The starting design was a nanobody (VHH) directed at Skp, a periplasmic chaperone for outer membrane proteins, from an unclassified Hydrogenobaculum.

Target sequence: MKNLKKMLKASALAVGLLSVLSASSYAGGFACVDTQEVMQKSTFAESLGKSLNDKVSEIRQKLKSYETELQNLQKEIESKAISKQAKKQKIKEYEDLRLKALEYQQDAQKELQAMQEKAGKEFTEALKNAVTSYAKSHNLEGVFDCNQMLYTGNLDITPSIIKTIDSAHK

Starting design: QVQLQESGGGLVQAGGSLRLSCAASGSTFGINAMGWYRQAPGKQRELVAVITGRSTKYADSVKGRFTISRDNAKNTVYLQMDSLRPEDTAVYYCNAKFQYVADLEYWGQGTQVTVSS

Here is the predicted structure of the unmutated complex.
């Protein structure tokens, strides 16, 4: 309590401290970042998300292509105009294609998971670096996620962190 | 894959409280909204609460009694359920939706909540 009041007084006196490297007494402070808002609004985060979105679109298109081919083979198998020998051949084609589609789906799911993990690591590193840089330049003792605070007041530095991330990752 | 693991369900008397938790693990980048749905026997699954960033939305039937919250560092969403009623009896499912990919979402396996009269 006493140390916090002294820290707040020194922080209030620090208006000129950002331009001076003297060993003056000052109070540290706290801030918060809404990490979901950073993810939602950062253009760097958007660029990571675009790669994921493009990959999902590719996967969906390929799976739909498999689905269409399987439906066409099913119609041919059910046709009265097809010989017994030709039907047997179409059933084999159907089963071979079904297995191929399953393998593709499994491989695509693994690739998407790896891409999501990589994007998550890159975003987390960018966020941590931006918060650390901001905290050091503003003599902050700590930074919380805003949604862990009962009251944030004017401690929210989310816009500054978004700007820092996006400037660093053009 | 994102895996969603619910916990905290159980049997409770009417007027009681439960706290549900849902932890997301795996590749969680891009999760925008997390929330809770419930499905009573013979009924369709319905929204209970959703949190997007710091914004929350509740079904009318639970407003004032249930509170959703999120710990972004742990990728965990919570549902505090107070003043429970027998009609709150259902399987509660955690849901997570991605911001960047249309219709990409994940579901937990569900946790049973039973409110006895």
């Amino acid at each position: 309590m006493k140390n916090l009041k002294k820290m707040l007084k020194a922080s209030a006196l620090a208006v000129g401290l950002l331009s001076v490297l003297s060993a003056s007494s000052y109070a540290g402070g706290f801030a918060c970042v809404d990490t979901q808002e950073v993810m939602q609004k950062s253009t760097f985060a958007e660029s990571l998300g675009k790669s994921l979105n493009d990959k999902v679109s590719e996967i969906r298109q390929k799976l739909k292509s498999y689905e269409t081919e399987l439906q066409n083979l099913q119609k041919e198998i059910e046709s009265k105009a097809i010989s017994k020998q030709a039907k047997k051949q179409k059933i084999k084609e159907y089963e071979d294609l079904r297995l191929k589609a399953l393998e593709y789906q499994q491989d695509a799911q693994k690739e998407l998971q790896a891409m999501q993990e990589k994007a998550g690591k890159e975003f987390t590193e960018a966020l941590k670096n931006a918060v650390t840089s901001y905290a050091k330049s503003h003599n902050l003792e700590g930074v919380f996620d805003c949604n862990q605070m009962l009251y944030t007041g004017n401690l929210d530095i989310t816009p500054s962190i978004i700007k820092t991330i996006d400037s660093a990752h053009k | 894959q994102v895996q969603l693991q619910e916990s905290g369900g159980g049997l409770v008397q009417a007027g009681g409280s439960l706290r549900l938790s849902c932890a997301a693990s795996g590749s969680t980048f891009g999760i925008n909204a997390m929330g809770w749905y419930r499905q009573a026997p013979g009924k369709q699954r319905e929204l209970v609460a959703v949190i997007t960033g710091r914004s929350t939305k509740y079904a009318d039937s639970v407003k004032g009694r249930f509170t959703i919250s999120r710990d972004n560092a742990k990728n965990t969403v919570y549902l505090q359920m107070d003043s429970l009623r027998p009609e709150d009896t259902a399987v509660y499912y955690c849901n997570a939706k991605f911001q960047y990919v249309a219709d990409l979402e994940y579901w937990g396996q569900g946790t049973q909540v039973t409110v006895s009269s």

All structures and binding effects here were computed, and none was measured. Numbering is sequential along each chain, not by an antibody scheme.

The binder sat on a mostly helical surface. In CDR1, F29 lay among target M39, L48, L52, A119, G120 and F123. In CDR2, R54 formed salt bridges with target D34, E37 and D156. CDR3 ran along the target from M39 to R60, while framework residues R70 to N72 met target T35, Q36, D145, N147 and Q148. Each variant was made from the best design so far, called the reference.

## Variant 1: positions 31 and 52

I became G at CDR1 position 31, and T became I at CDR2 position 52. The I31 backbone had hydrogen-bonded to target Q36, and T52 had grazed target Q40. As a result of these edits, much predicted affinity was lost, and both were dropped. No reliable pose emerged. Glycine may have loosened CDR1, or isoleucine may have suited its polar neighbour poorly.

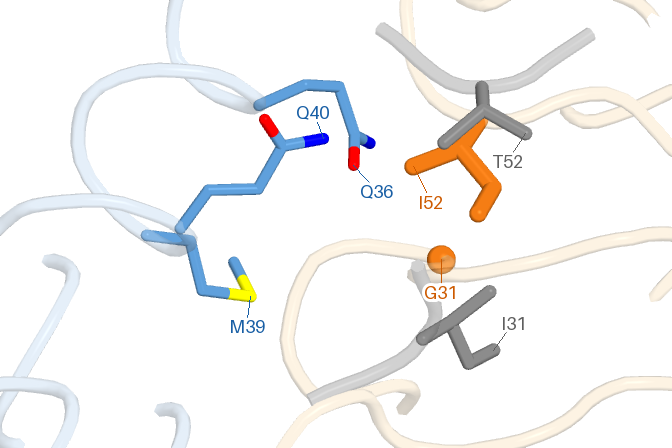
Binder edits I31G and T52I near target Q36, M39 and Q40, with old side chains gray, new ones orange and target residues blue. Each close-up shows one of several predicted models, with close polar atoms joined by dashes; the text counts only contacts that most of the models share.

## Variant 2: positions 52 and 100

T52, at the edge of target Q40, became S, and Y became F at CDR3 position 100. Y100 had hydrogen-bonded to the target's M39 backbone and rested against E46 and G49. According to the prediction, the pair made the binder better at holding the target, and this became the reference. S52 still only brushed Q40. F100 lacked the hydrogen bond but lay against M39, A45, E46 and G49, suggesting that nonpolar contact mattered more here than the hydroxyl, though neither edit was isolated.

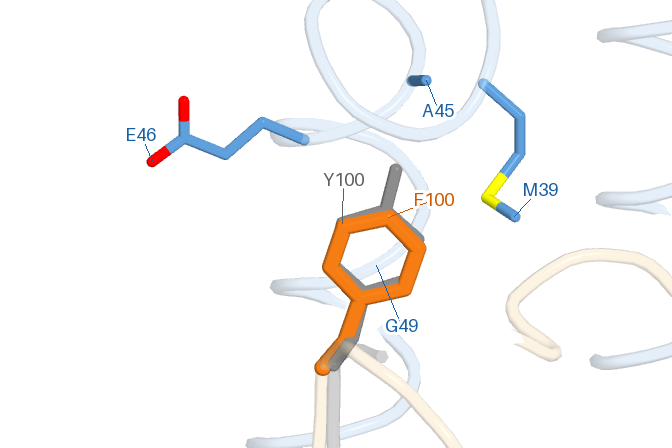
Binder edit Y100F beside target M39, A45, E46 and G49.

## Variant 3: position 102

A was changed to D at CDR3 position 102, whose backbone had hydrogen-bonded to target R60. The edit rendered the binder neither more nor less potent in predicted binding and was not kept. The backbone bond persisted, and the carboxylate formed no salt bridge, which probably explains the indifference.

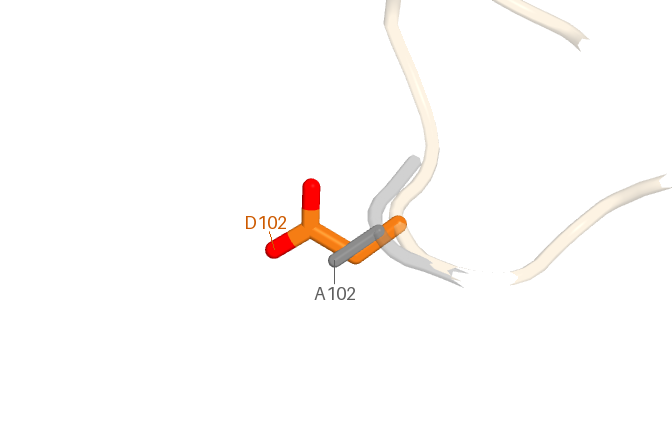
Binder edit A102D, with no target residue close enough to draw.

## Variant 4: positions 30 and 99

G became E at CDR1 position 30, and Q became M at CDR3 position 99. G30 had skimmed target M39, while Q99 had leaned on target Q40 and hydrogen-bonded to its backbone. With these edits, computed affinity fell sharply, and the reference stood. The complex could not be modelled with confidence. Glutamate may have crowded the loop, and methionine cannot reproduce an amide's hydrogen bonding, so either could have been responsible.

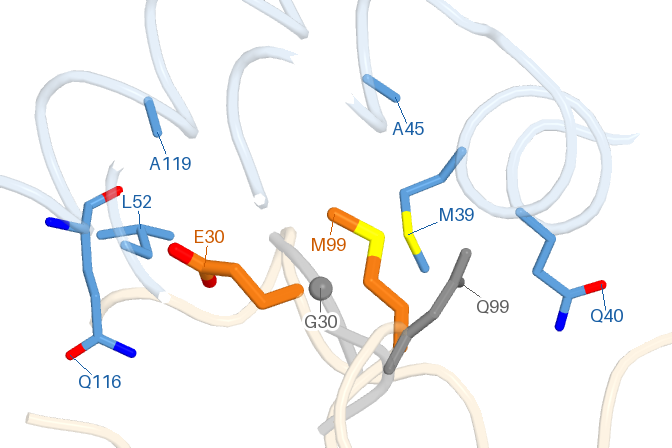
Binder edits Q99M and G30E, laid onto the reference pose, with target M39, Q40, A45, L52, Q116 and A119.

## Variant 5: position 103

D was changed to S at CDR3 position 103, which had only marginal contact with target R60. According to the prediction, this made the binder far worse at holding the target, and it was discarded. No dependable pose was found. The slight original contact does not explain so large a loss.

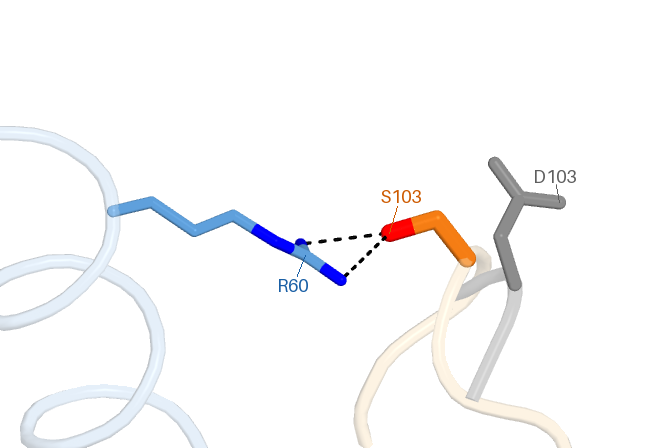
Binder edit D103S near target R60.

## Variant 6: positions 99 and 101

In CDR3, Q became F at position 99 and V became G at position 101. Q99 had engaged target Q40, and V101 had sat against target N53 and V56. The edits rendered the binder much less potent in modelled binding, and neither was retained. Its placement became uncertain, plausibly because a hydrogen-bonding amide and a nonpolar contact were removed together.

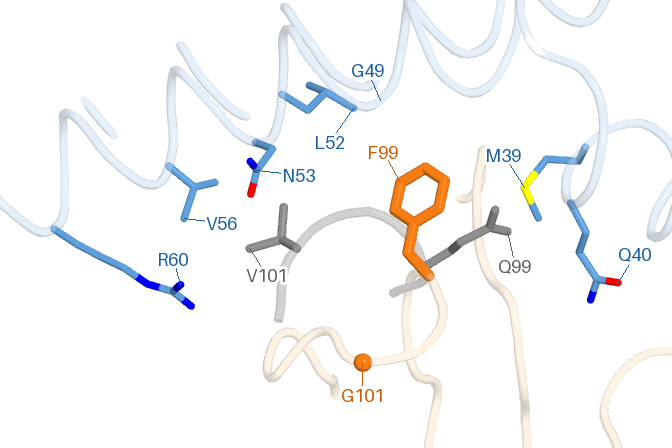
Binder edits Q99F and V101G, laid onto the reference pose, with target M39, Q40, G49, L52, N53, V56 and R60.

## Variant 7: positions 31 and 54

I became V at position 31, whose backbone had bonded to target Q36, and R became L at position 54, which had paired with target D34, E37 and D156. As a result, a great deal of predicted affinity was lost, and the reference was unchanged. There was no trustworthy pose. Putting leucine against an acidic cluster seems the likelier cause, although the milder edit at 31 cannot be excluded.

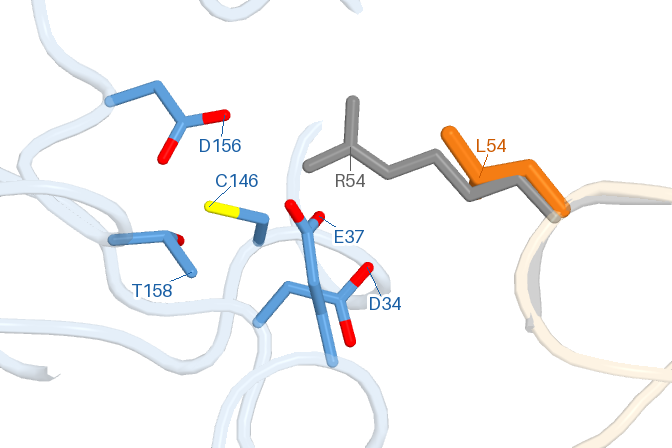
Binder edit R54L, laid onto the reference pose, with target D34, E37, C146, D156 and T158.

## Variant 8: positions 31 and 100

I became T at position 31, again beside target Q36, and F became P at position 100, where the ring had covered target M39, A45, E46 and G49. The prediction had this variant holding the target far worse, so it was set aside. It settled into no clear pose. Proline removed the aromatic surface and may have bent CDR3, while threonine may have unsettled CDR1.

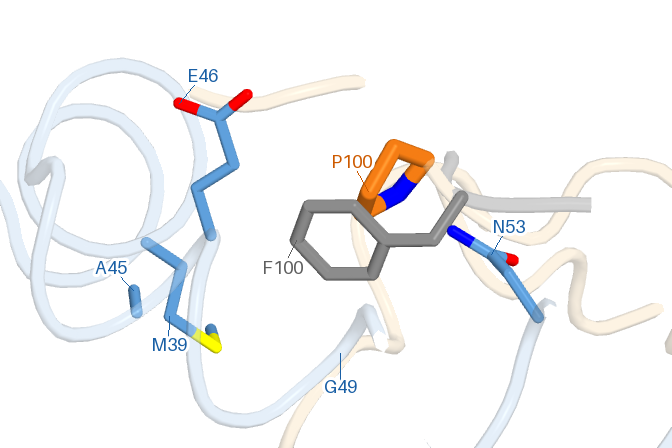
Binder edit F100P with target M39, A45, E46, G49 and N53.

## Variant 9: position 32

N was changed to G at CDR1 position 32. N32 had hydrogen-bonded to target Q40 and, through its backbone, to target Q36. The edit rendered the binder more potent in predicted binding, and the variant became the reference. G32 only lightly touched Q36, M39 and Q40. Elsewhere, the binder's N72 gained a backbone hydrogen bond to target N147, and its S27 lost packing against target E117. Removing the side chain perhaps let the loop settle more comfortably, outweighing the lost bonds.

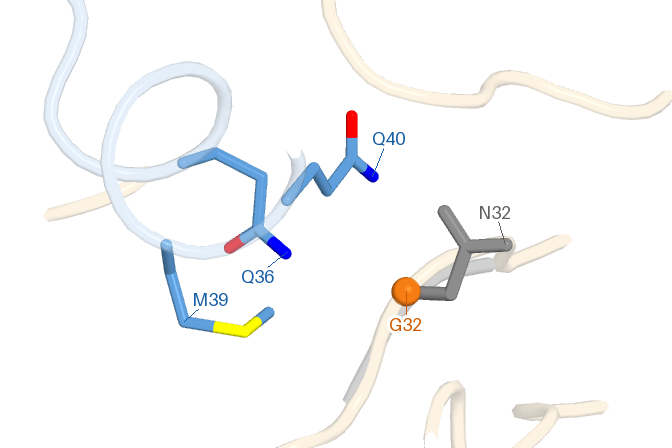
Binder edit N32G near target Q36, M39 and Q40.

## Variant 10: positions 32 and 103

G became M at position 32, close to target Q36, M39 and Q40, and D became K at position 103, on the fringe of target R60. With both edits, expected affinity dropped steeply, and neither was carried forward. No convincing pose remained. Methionine may have been too bulky, or lysine may have been repelled by R60.

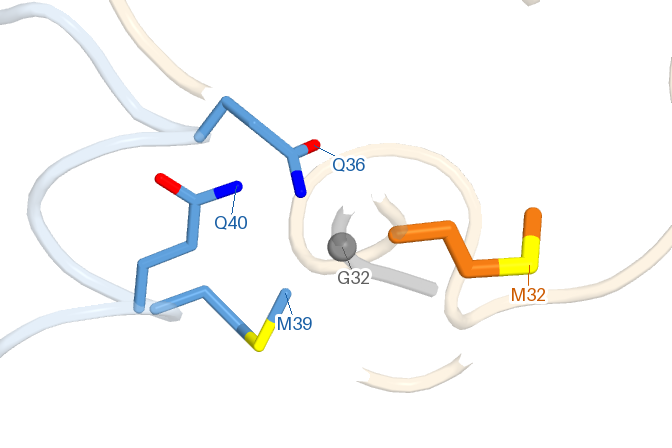
Binder edit G32M, laid onto the reference pose, with target Q36, M39 and Q40.

## Variant 11: positions 29 and 100

F became P at position 29, and F became G at position 100. F29 had filled the hydrophobic patch around target L48, L52 and F123, and F100 had spanned target M39, A45, E46 and G49. According to the prediction, the binder became much worse at holding the target, and the reference stayed. It could not be placed reliably, probably because both aromatic anchors were gone, though their separate contributions are unknown.

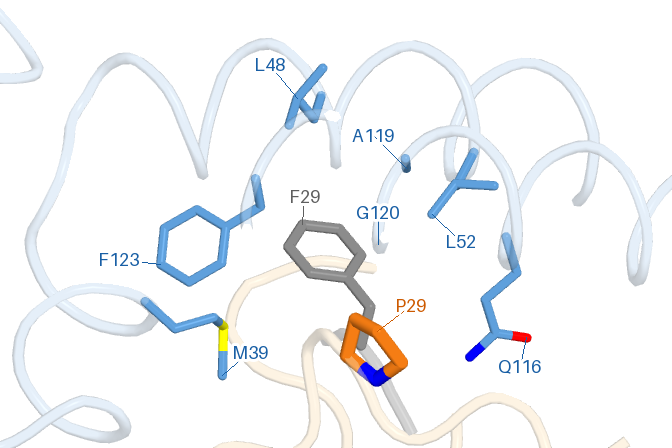
Binder edit F29P, laid onto the reference pose, with target M39, L48, L52, Q116, A119, G120 and F123.

## Variant 12: position 102

A to D at position 102, whose backbone bonded to target R60, was tried again, now alongside G32. It left the binder about as potent in computed binding and was not adopted. The R60 bond survived, the binder's N72 rearranged against target D145 and N147, and its F98 lost contact with target L52. Position 102 again appeared to act through its backbone.

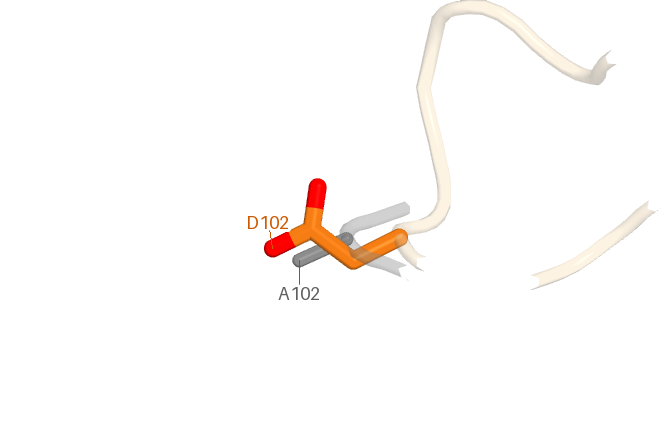
Binder edit A102D, with no target residue within drawing range.

## Variant 13: position 103

D was changed to G at position 103, which had just reached target R60. As a result, predicted affinity was neither gained nor lost, and the reference kept D103. G103 still grazed R60, while the binder's N72 met target Q36 and altered its hydrogen bond to N147. The negative charge thus seemed dispensable here. The contacts do not explain why serine had fared so differently, although that variant still carried N32.

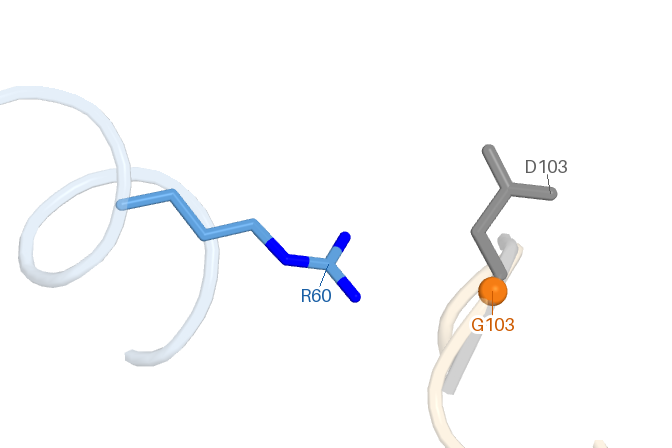
Binder edit D103G near target R60.

## Variant 14: position 30

G was changed to P at position 30, which had lightly touched target M39. According to the prediction, this made the binder far worse at holding the target, and it was rejected. No well-defined pose was obtained. Together with the earlier glutamate variant, this suggests that the loop needed glycine's small size or backbone freedom next to F29.

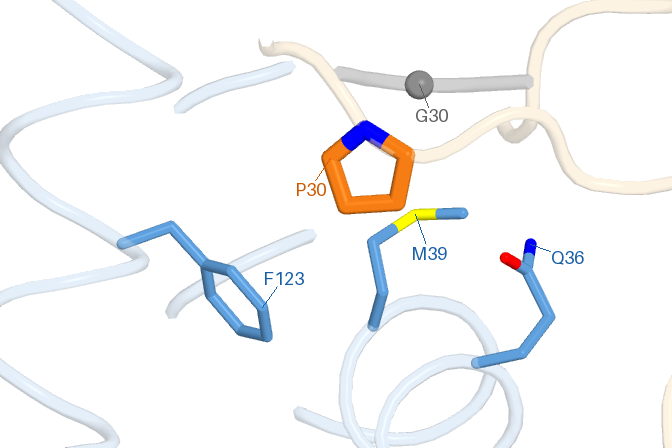
Binder edit G30P, laid onto the reference pose, with target Q36, M39 and F123.

## Variant 15: positions 98 and 100

In CDR3, F became N at position 98 and F became W at position 100. F98 had rested on target L52, and F100 on target M39, A45, E46 and G49. The edits rendered the binder more potent in predicted binding, and both were kept. N98 made no lasting target contact, while W100 covered the same residues as F100. The binder's V101 now reached target L52, its A102 backbone bonded to target N53, and its N72 lost the backbone bond to N147. The larger ring may have fitted better, or removing F98 may have let CDR3 reseat.

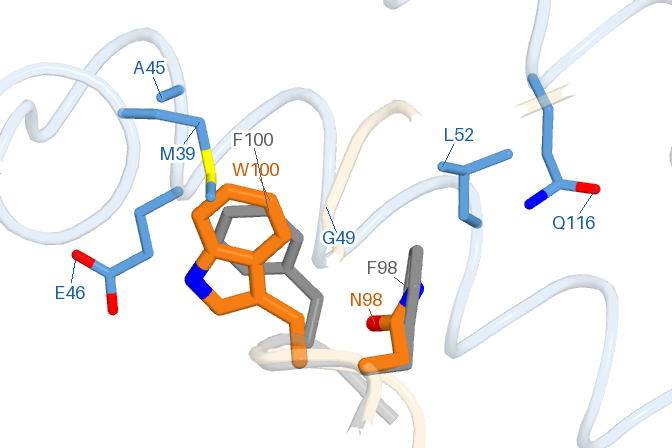
Binder edits F100W and F98N with target M39, A45, E46, G49, L52 and Q116.

## The overall best design

Variant 15 was the overall best, differing from the start by N to G at 32, T to S at 52, F to N at 98 and Y to W at 100. It was predicted to bind far better than the start, with moderate confidence in the modelled interface.

Final design: QVQLQESGGGLVQAGGSLRLSCAASGSTFGIGAMGWYRQAPGKQRELVAVISGRSTKYADSVKGRFTISRDNAKNTVYLQMDSLRPEDTAVYYCNAKNQWVADLEYWGQGTQVTVSS

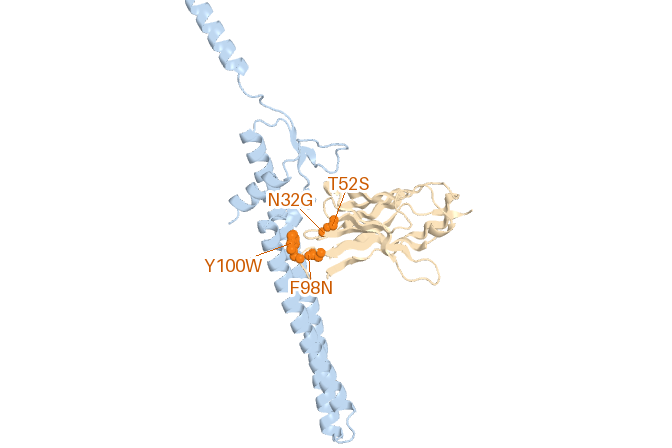
The whole final complex, with the target pale blue, the binder pale orange and side chains that differ from the start as orange spheres.

## What the target wants from a binder

The predictions favored two aromatic anchors on the binder: F29 against target L48, L52, A119, G120 and F123, and a large ring at 100, W in the best design, over target M39, A45, E46 and G49. The binder's V101 added nonpolar contact with target L52, N53 and V56.

Around these, they favored a positive R54 facing target D34, E37 and D156, and polar Q99 and S52 hydrogen-bonding to target Q40. Framework R70 and N72, never edited, held target Q36, D145 and N147. The binder's I31 backbone bonded to target Q36, and its A102 backbone to N53 and R60. Glycine was preferred at binder positions 30 and 32, and aspartate at 102 added nothing.

The clearest edits to avoid were proline at 30 and serine at 103, each predicted to be very costly alone, although glycine at 103 was tolerated. The predictions also disfavored stripping the aromatic rings, replacing I31, R54, Q99 or V101, and adding bulk at 32, but that evidence came from paired edits and does not fix the cost of any one position.